Antibody variants against a DUF3194 protein

The target is a DUF3194 domain-containing protein from Thermocladium, possibly a single domain of it: MVPLGQERPPAEAELSRIIEIASKATADFIVSKVPRDFLEGFNVNIEVMDPQSLLISVDVDVEVTDGDAKSLADEASQYCLNILDSLISMHLRGQLDGRSDSEIIGSIQEESRGSGGSSPKP

The starting antibody Fv, with heavy (H:) and light (L:) chains each numbered sequentially, is: VH: EVQLVESGGGLVQPGGSLRLSCAASGFSLSILEMHWVRQAPGKGLEWVAYIRTSGGSTSYADSVKGRFTISADTSKNTAYLQMNSLRAEDTAVYYCARAVRRLNRLIIPFYWGQGTLVTVSS VL: DIQMTQSPSSLSASVGDRVTITCRASQSISKYLAWYQQKPGKAPKLLIYSASSLLSGVPSRFSGSGSGTDFTLTISSLQPEDFATYYCQQGYTLPLTFGQGTKVEIK

Backbone model:
């Protein structure tokens, strides 16, 4: 447990939670963009390369029977980075504490809908 | 704690072969991509090849295609560059690197080994 | 292939000077550009990724800007440890390509 007064890089457990939330949200995004019969699989890989500068690698692979797998993978990776940026911002403001992952994801998705109203931005 | 250590460089005659190794520690190669980048004496950096272990994908610079083969042994956490039909212009320090990926396109070599010198001379 | 053209090839500067290095891509690479510092006998060291994002441990006197085809690395007040060769690199598509380098020397 990181002692109080050391807010400045997130603890490993906090980063792990942020990664897990982003991975779940990205998986939901991919599933929402492709009819179930067309989606053969996907992999969302999120890795922290430098915790202090928060350099995070996002790599998405998608397999579909019909459609543009590269375009969907590119869109999902951008969505993941946007979710990560939102989560890191919320963490720095203390807005993740005491909330479930579902509540946090829901609030980010509500903010996204409020800005565009029709589809997520790349 | 992440380290990459190249080995296998040396002096070789034109037409000869060498096999370079890149031993990784502090992370697992099982979900990685690894790059080789070379630098001729007094010259700039030239990308050589990569392997993406999760899909088995490889790619090569035109200057080495057909002569060099990149591979990985995830059980030994080691990547390899087999160099055949060596030419004088292949003389360089060879670096292995682990790259950061963002948006599936942003590929930035981040962790670098110390380099191993290959000299191709009669 | 995407060609990266760096300017200047070398420069001489004094400690405290503002140094500007430019990099131009032969086609748009959005913000998929990195800057490296390399000292003799050492591997390149990443300074800046995504055109403008500073890696931890890199002094704040380093900054990057640009998007599309035109990019700039700036050292606001050159220090003795900054004398090195600097490279830009596009990470947009394979093959990865580097600028030819800019050697920063003591005046």
């Amino acid at each position: 447990m990181v002692p109080l007064g050391q807010e400045r890089p997130p603890a490993e457990a906090e980063l792990s939670r942020i990664i897990e939330i982003a991975s779940k949200a990205t998986a939901d995004f991919i599933v929402s963009k492709v009819p179930r019969d067309f989606l053969e699989g996907f992999n969302v890989n999120i890795e922290v390369m430098d915790p202090q500068s928060l350099l995070i690698s996002v790599d998405v692979d998608v397999e579909v029977t019909d459609g543009d797998a590269k375009s969907l993978a590119d869109e999902a990776s951008q969505y993941c980075l946007n979710i990560l940026d939102s989560l890191i911002s919320m963490h720095l403001r203390g807005q993740l504490d005491g909330r479930s992952d579902s509540e946090i994801i829901g609030s980010i998705q509500e903010e996204s809908r409020g800005s565009g109203g029709s589809s997520p931005k790349p | 704690e992440v380290q990459l250590v190249e080995s296998g460089g040396g002096l070789v005659q034109p037409g000869g072969s060498l096999r370079l190794s890149c031993a990784a520690s502090g992370f697992s190669l099982s979900i990685l991509e690894m790059h080789w980048v070379r630098q001729a004496p007094g010259k700039g950096l030239e990308w050589v090849a990569y392997i993406r272990t999760s899909g088995g994908s490889t790619s090569y610079a035109d200057s080495v295609k057909g002569r060099f083969t990149i591979s990985a042994d995830t059980s030994k956490n080691t990547a390899y560059l087999q160099m055949n039909s060596l030419r004088a212009e292949d003389t360089a320090v060879y670096y292995c690197a682990r790259a950061v990926r963002r948006l599936n396109r942003l590929i930035i070599p981040f962790y670098w080994g110390q380099g191993t010198l290959v000299t191709v001379s009669s | 292939d995407i060609q990266m053209t760096q300017s200047p090839s070398s420069l001489s500067a004094s400690v405290g000077d503002r140094v500007t290095i430019t990099c131009r891509a032969s086609q748009s690479i959005s913000k998929y550009l990195a800057w490296y510092q390399q000292k003799p006998g050492k591997a390149p060291k990443l300074l800046i990724y995504s055109a403008s994002s500073l890696l931890s441990g890199v002094p704040s006197r380093f900054s990057g800007s640009g998007s599309g085809t035109d990019f700039t690395l700036t050292i606001s007040s050159l220090q003795p440890e900054d004398f090195a060769t600097y490279y830009c690199q596009q990470g947009y598509t394979l093959p990865l390509t580097f600028g030819q380098g800019t050697k920063v020397e003591i005046k």

Every structure here, and every gain, loss or lack of change in binding, is computed rather than measured.

Problem: H:Arg98 forms a salt bridge with target Glu47, H:Tyr111 hydrogen-bonds to the backbone of target Met49, and L:Tyr49 rests on target Leu55. What do H:Arg98→His, H:Tyr111→Trp and L:Tyr49→Leu do together?

Solution: Predicted binding is reduced, and no reliable pose emerges. Mostly neutral histidine is probably a poor partner for glutamate, though any of the replacements could be responsible.

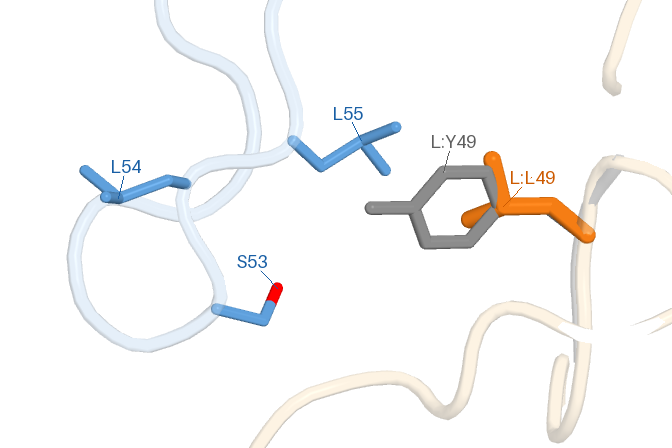
L:Tyr49→Leu on the parent's pose near target Ser53, Leu54 and Leu55, with the old side chain gray, the new orange and the target blue. The close-ups each come from a single predicted structure, whose polar contacts are dashed; the description keeps to bonds found in a majority of the models.

Problem: H:Ile31 grazes target Asn45, H:Arg101 hydrogen-bonds through its backbone to target Ser57 and Val58, and H:Leu103 lies against target Gln78 and Leu81. How does a variant with H:Ile31→Arg, H:Arg101→Pro and H:Leu103→Val fare?

Solution: It comes out behind in the prediction, without a settled pose. Proline lacks a backbone NH and may disrupt pairing with the target strand, but its effect is not isolated.

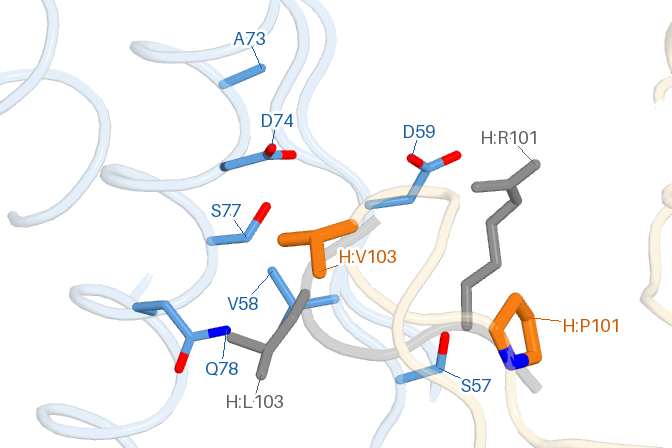
H:Leu103→Val and H:Arg101→Pro near target Ser57, Val58 and Gln78.

Problem: H:Arg52, in CDR-H2, forms salt bridges with target Asp59 and Asp61. What follows from H:Arg52→Asn?

Solution: Predicted affinity falls, and the antibody's placement becomes uncertain. This acidic patch probably needs a positive charge, which asparagine lacks.

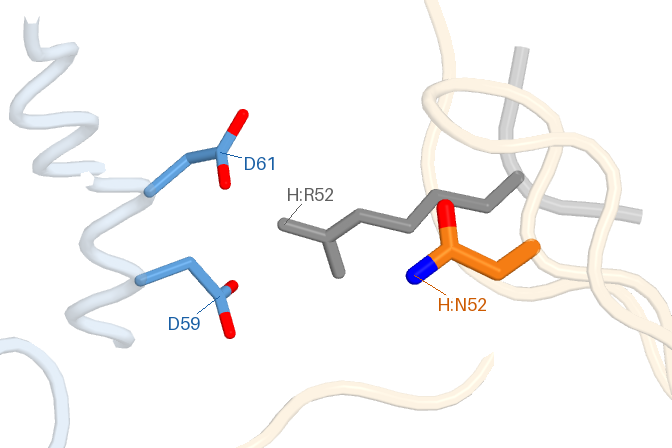
H:Arg52→Asn beside target Asp59 and Asp61.

Problem: H:Tyr111 packs against target Met49 and hydrogen-bonds to its backbone. What does H:Tyr111→Asn do?

Solution: Computed binding goes down, with no dependable pose. Asparagine can hydrogen-bond, but probably lacks the reach and broad face to cover methionine.

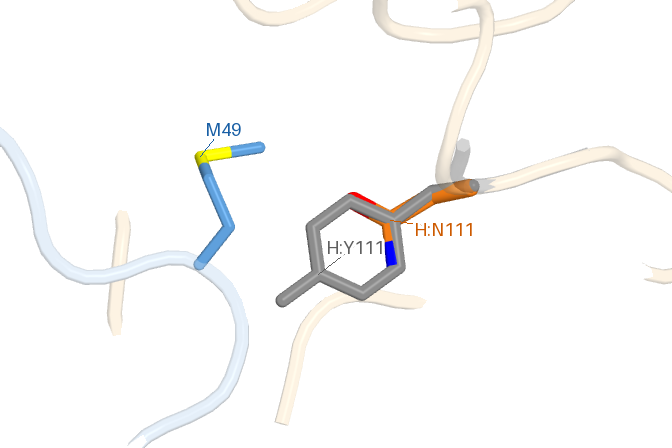
H:Tyr111→Asn on the parent's pose beside target Met49.

Problem: H:Gly55 has no lasting target contact, while H:Arg105 forms a salt bridge with target Asp74. What comes of H:Gly55→Tyr with H:Arg105→His?

Solution: The modelled interface improves, making this variant the parent. H:Tyr55 hydrogen-bonds to the backbone of target Val62 and packs against target Lys70 and Ala73, while H:His105 makes no stable contact. The added aromatic surface may outweigh the lost salt bridge, though neither replacement is tested alone.

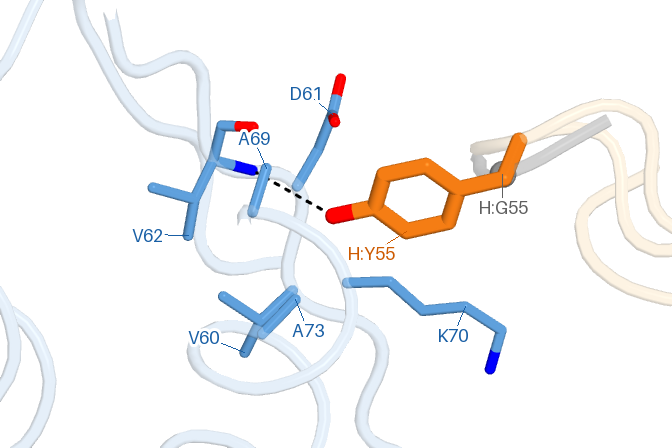
H:Gly55→Tyr in the new pose near target Val62, Lys70 and Ala73.

Problem: In this parent, H:Arg102 of CDR-H3 leans on target Leu81 and forms a salt bridge with target Asp85. How does H:Arg102→His compare?

Solution: Predicted binding is reduced and the pose is unresolved. Arginine's length or charge may suit this spot better.

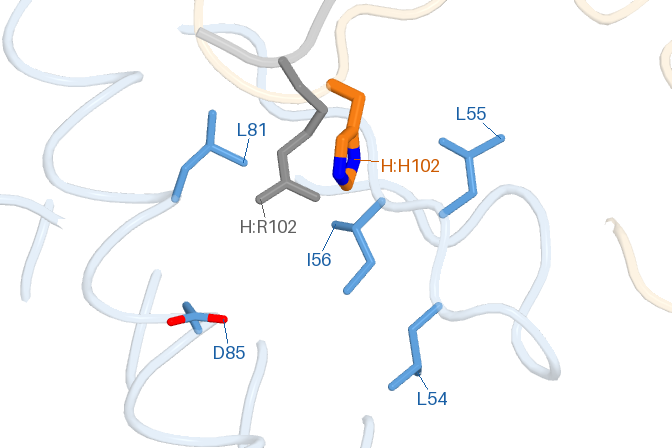
H:Arg102→His near target Leu81 and Asp85.

Problem: H:Ser30 has no persistent contact, H:Arg101 now just brushes target Leu81, and H:Phe110 covers target Met49 and Leu55. What happens with H:Ser30→Val, H:Arg101→Asn and H:Phe110→Asp?

Solution: Predicted affinity falls sharply, and no convincing pose remains. Placing a carboxylate against hydrophobic side chains is a plausible cause, though the other replacements may contribute.

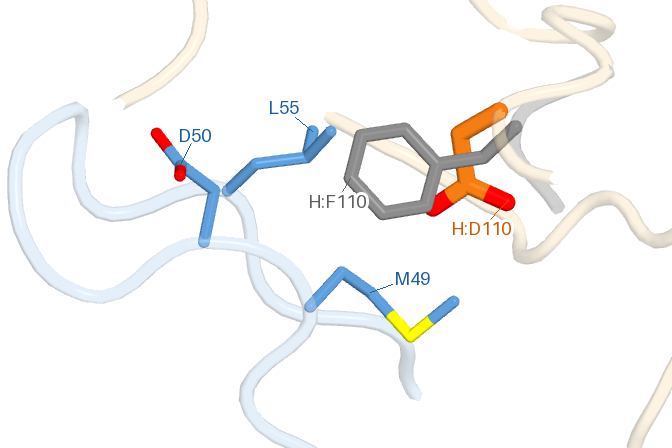
H:Phe110→Asp on the parent's pose near target Met49 and Leu55.

Problem: H:Ser28 and H:Leu106 make no regular target contact, and H:Phe110 sits on target Met49 and Leu55. What about H:Ser28→Asn, H:Leu106→Tyr and H:Phe110→Tyr?

Solution: This variant comes out ahead in the prediction and becomes the parent. H:Tyr110 keeps the ring's packing, while H:Asn28 and H:Tyr106 still have no stable partner. The pose shifts: H:Tyr55 moves from target Lys70 and Ala73 to Asp61, H:Val100 leaves target Ser57, and H:Glu33 nears the like-charged target Asp59. H:Arg52 regains its salt bridge to target Asp61, which may help, but no single replacement can be credited.

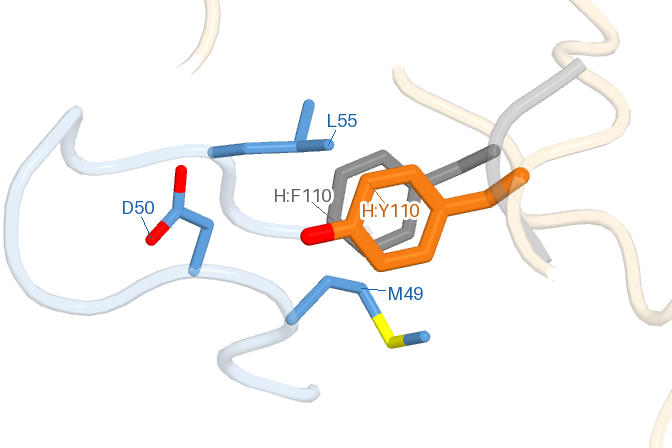
H:Phe110→Tyr beside target Met49 and Leu55.

Problem: H:Arg98 pairs with target Glu47. What is the effect of H:Arg98→Ala?

Solution: Computed binding goes down steeply, leaving no trustworthy pose. Alanine cannot form the salt bridge, which suggests that this charge pair anchors the loop.

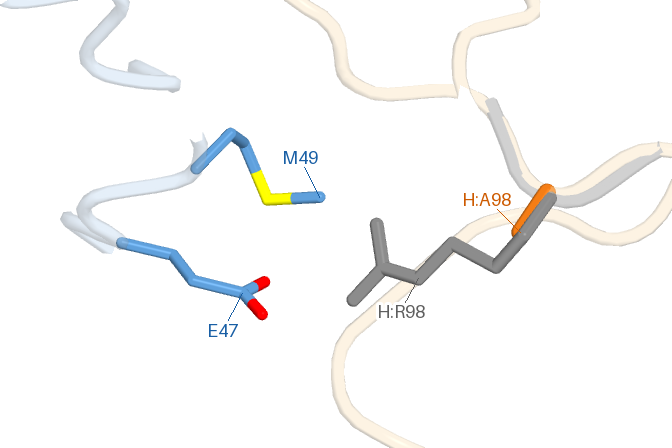
H:Arg98→Ala on the parent's pose near target Glu47 and Met49.

Problem: H:Arg102 now hydrogen-bonds to the backbone of target Ile56, and H:Tyr110 covers target Met49 and Leu55. How do H:Arg102→Ser and H:Tyr110→Trp fare?

Solution: The variant lands far behind in the prediction, with its placement uncertain. Serine may be too short or tryptophan too bulky; the effects cannot be separated.

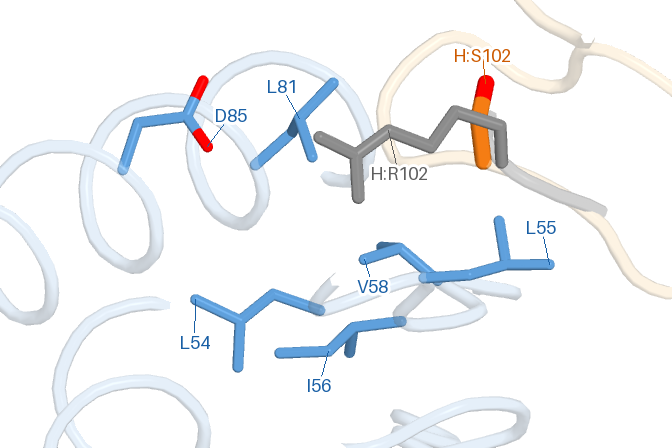
H:Arg102→Ser on the parent's pose near target Ile56, Leu81 and Asp85.

Problem: H:Arg102 bonds to the target Ile56 backbone. Framework residue L:Tyr49 bonds to the target Ser53 backbone and packs on target Leu55, while L:Leu54 skims target Ser53. What do H:Arg102→Phe, L:Tyr49→Asp and L:Leu54→His produce?

Solution: Predicted binding is greatly reduced, with no clear pose. Phenylalanine's side chain cannot donate a hydrogen bond and aspartate is a poor match for leucine, so several losses may combine.

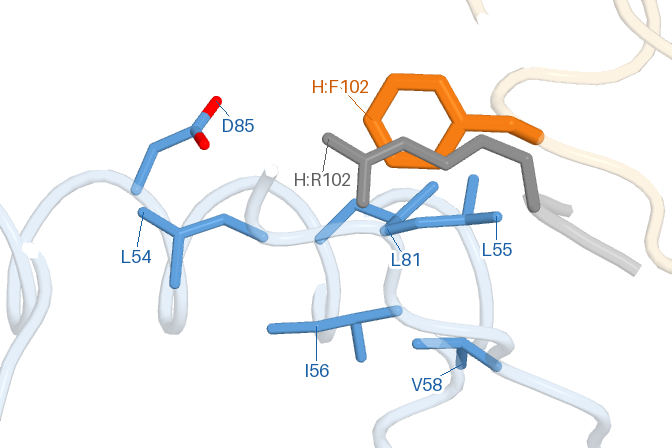
H:Arg102→Phe near target Ile56, Leu81 and Asp85.

Problem: H:Asn104 hydrogen-bonds to the target Val60 backbone and nestles against target Asp74 and Ser77. H:Leu32 and H:Ile108 lightly touch target Glu47 and Leu55, respectively. What results from H:Leu32→Thr, H:Asn104→Tyr and H:Ile108→Leu?

Solution: The modelled interface deteriorates and the pose shifts. H:Tyr104 lies against target Gln78, Pro120 and Lys121, H:Thr32 grazes target Asp59, and H:Leu108 packs on target Leu55. H:Tyr55 and H:Val100 recover their earlier packing, but H:Arg52 loses target Asp61. Tyrosine may be too large for asparagine's niche, although it is not tested alone.

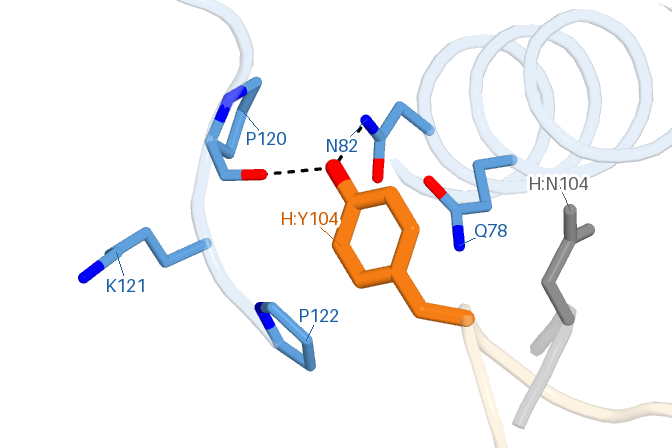
H:Asn104→Tyr in the new pose near target Gln78, Pro120 and Lys121.

Problem: H:Leu32 and L:Leu54 only brush target Glu47 and Ser53, respectively. What do H:Leu32→Asn and L:Leu54→Pro do?

Solution: Predicted affinity rises, and both replacements pass into the new parent. Their own contacts stay marginal, but L:Tyr32 gains a hydrogen bond to target Gln78 and L:Leu55 settles against target Leu55. The benefit may be indirect, through loop shape.

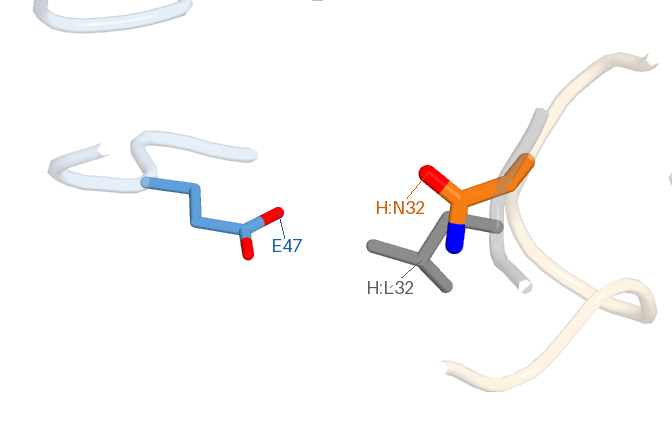
H:Leu32→Asn near target Glu47.

Problem: H:Arg102 now both bonds to the target Ile56 backbone and packs on target Leu81. What does H:Arg102→His do in this parent?

Solution: Computed binding goes down markedly. Histidine keeps those contacts and adds a backbone hydrogen bond with target Val58, while L:Tyr32 loses its bond to target Gln78. The contacts hardly explain so large a drop, though the preference for arginine matches the earlier result.

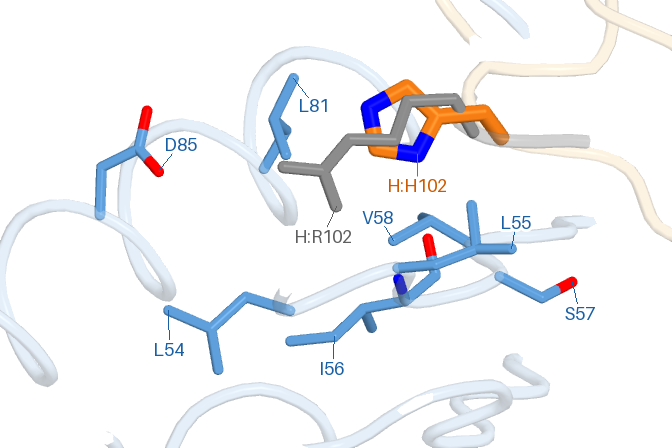
H:Arg102→His near target Ile56, Val58 and Leu81.

Problem: H:Arg52 forms salt bridges with target Asp59 and Asp61. How does H:Arg52→Lys compare?

Solution: Predicted binding is improved, and this variant becomes the parent. Lysine keeps the salt bridges, supporting the idea that asparagine falls short for lack of charge. The contacts do not show why lysine surpasses arginine.

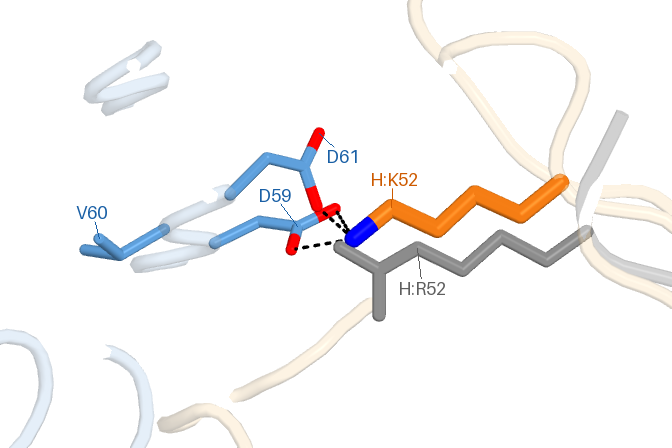
H:Arg52→Lys beside target Asp59 and Asp61.

Problem: H:Val100 rests on target Met49, and H:Arg102 engages target Ile56 and Leu81. What happens with H:Val100→Phe and H:Arg102→Trp?

Solution: The modelled interface deteriorates badly, and no pose is well supported. The large rings may crowd the target strand, and losing arginine may be costly in itself.

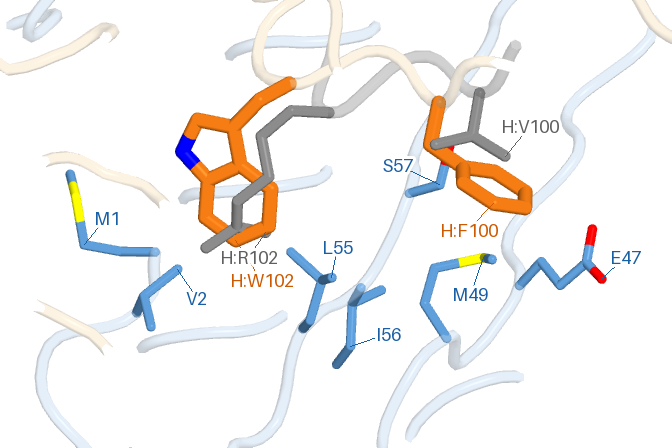
H:Arg102→Trp and H:Val100→Phe near target Met49, Leu55 and Ile56.

The best design overall is the H:Arg52→Lys variant, which also carries H:Asn28, H:Asn32, H:Tyr55, H:His105, H:Tyr106, H:Tyr110 and L:Pro54. It is far ahead of the start in predicted binding, although confidence in its modelled interface is only moderate.

Its sequence is: VH: EVQLVESGGGLVQPGGSLRLSCAASGFNLSINEMHWVRQAPGKGLEWVAYIKTSYGSTSYADSVKGRFTISADTSKNTAYLQMNSLRAEDTAVYYCARAVRRLNHYIIPYYWGQGTLVTVSS VL: DIQMTQSPSSLSASVGDRVTITCRASQSISKYLAWYQQKPGKAPKLLIYSASSPLSGVPSRFSGSGSGTDFTLTISSLQPEDFATYYCQQGYTLPLTFGQGTKVEIK

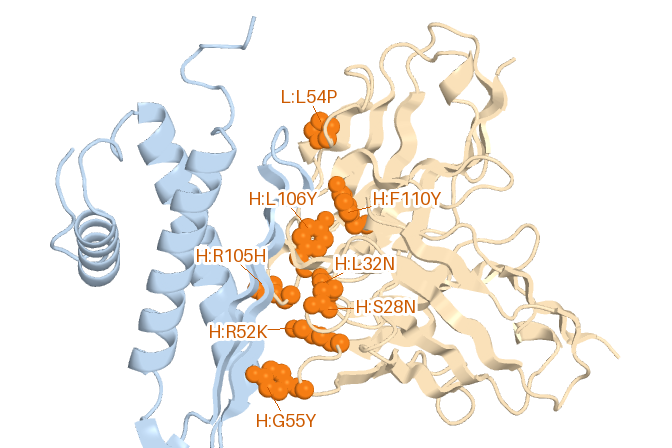
The final complex, with the target pale blue, the binder pale orange and side chains that differ from the start as orange spheres.

The predictions favor positive charges facing the target's acidic strand residues: H:Arg98 at Glu47, and lysine ahead of arginine at H:52, opposite Asp59 and Asp61. They also favor covering target Met49 and Leu55 with hydrophobic or aromatic side chains, here H:Val100, H:Tyr110, H:Tyr111 and L:Tyr49.

In the final model, CDR-H3 runs between the target's strand and helix. The H:Arg101 backbone bonds to target Ser57 and Val58, H:Arg102 reaches target Ile56 and Leu81, H:Leu103 packs on the helix, and compact, polar H:Asn104 bonds to target Val60. At the edges, H:Tyr55 rests on target Asp61 and L:Ser56 bonds to target Asp50.

The predictions argue against removing the charge at H:52 or H:98, shrinking H:Tyr111 to asparagine, or replacing H:Arg102. Less certainly, since these appear only in combinations, they disfavor aspartate against the hydrophobic patch, proline at H:101, and bulky rings at H:100 or H:104.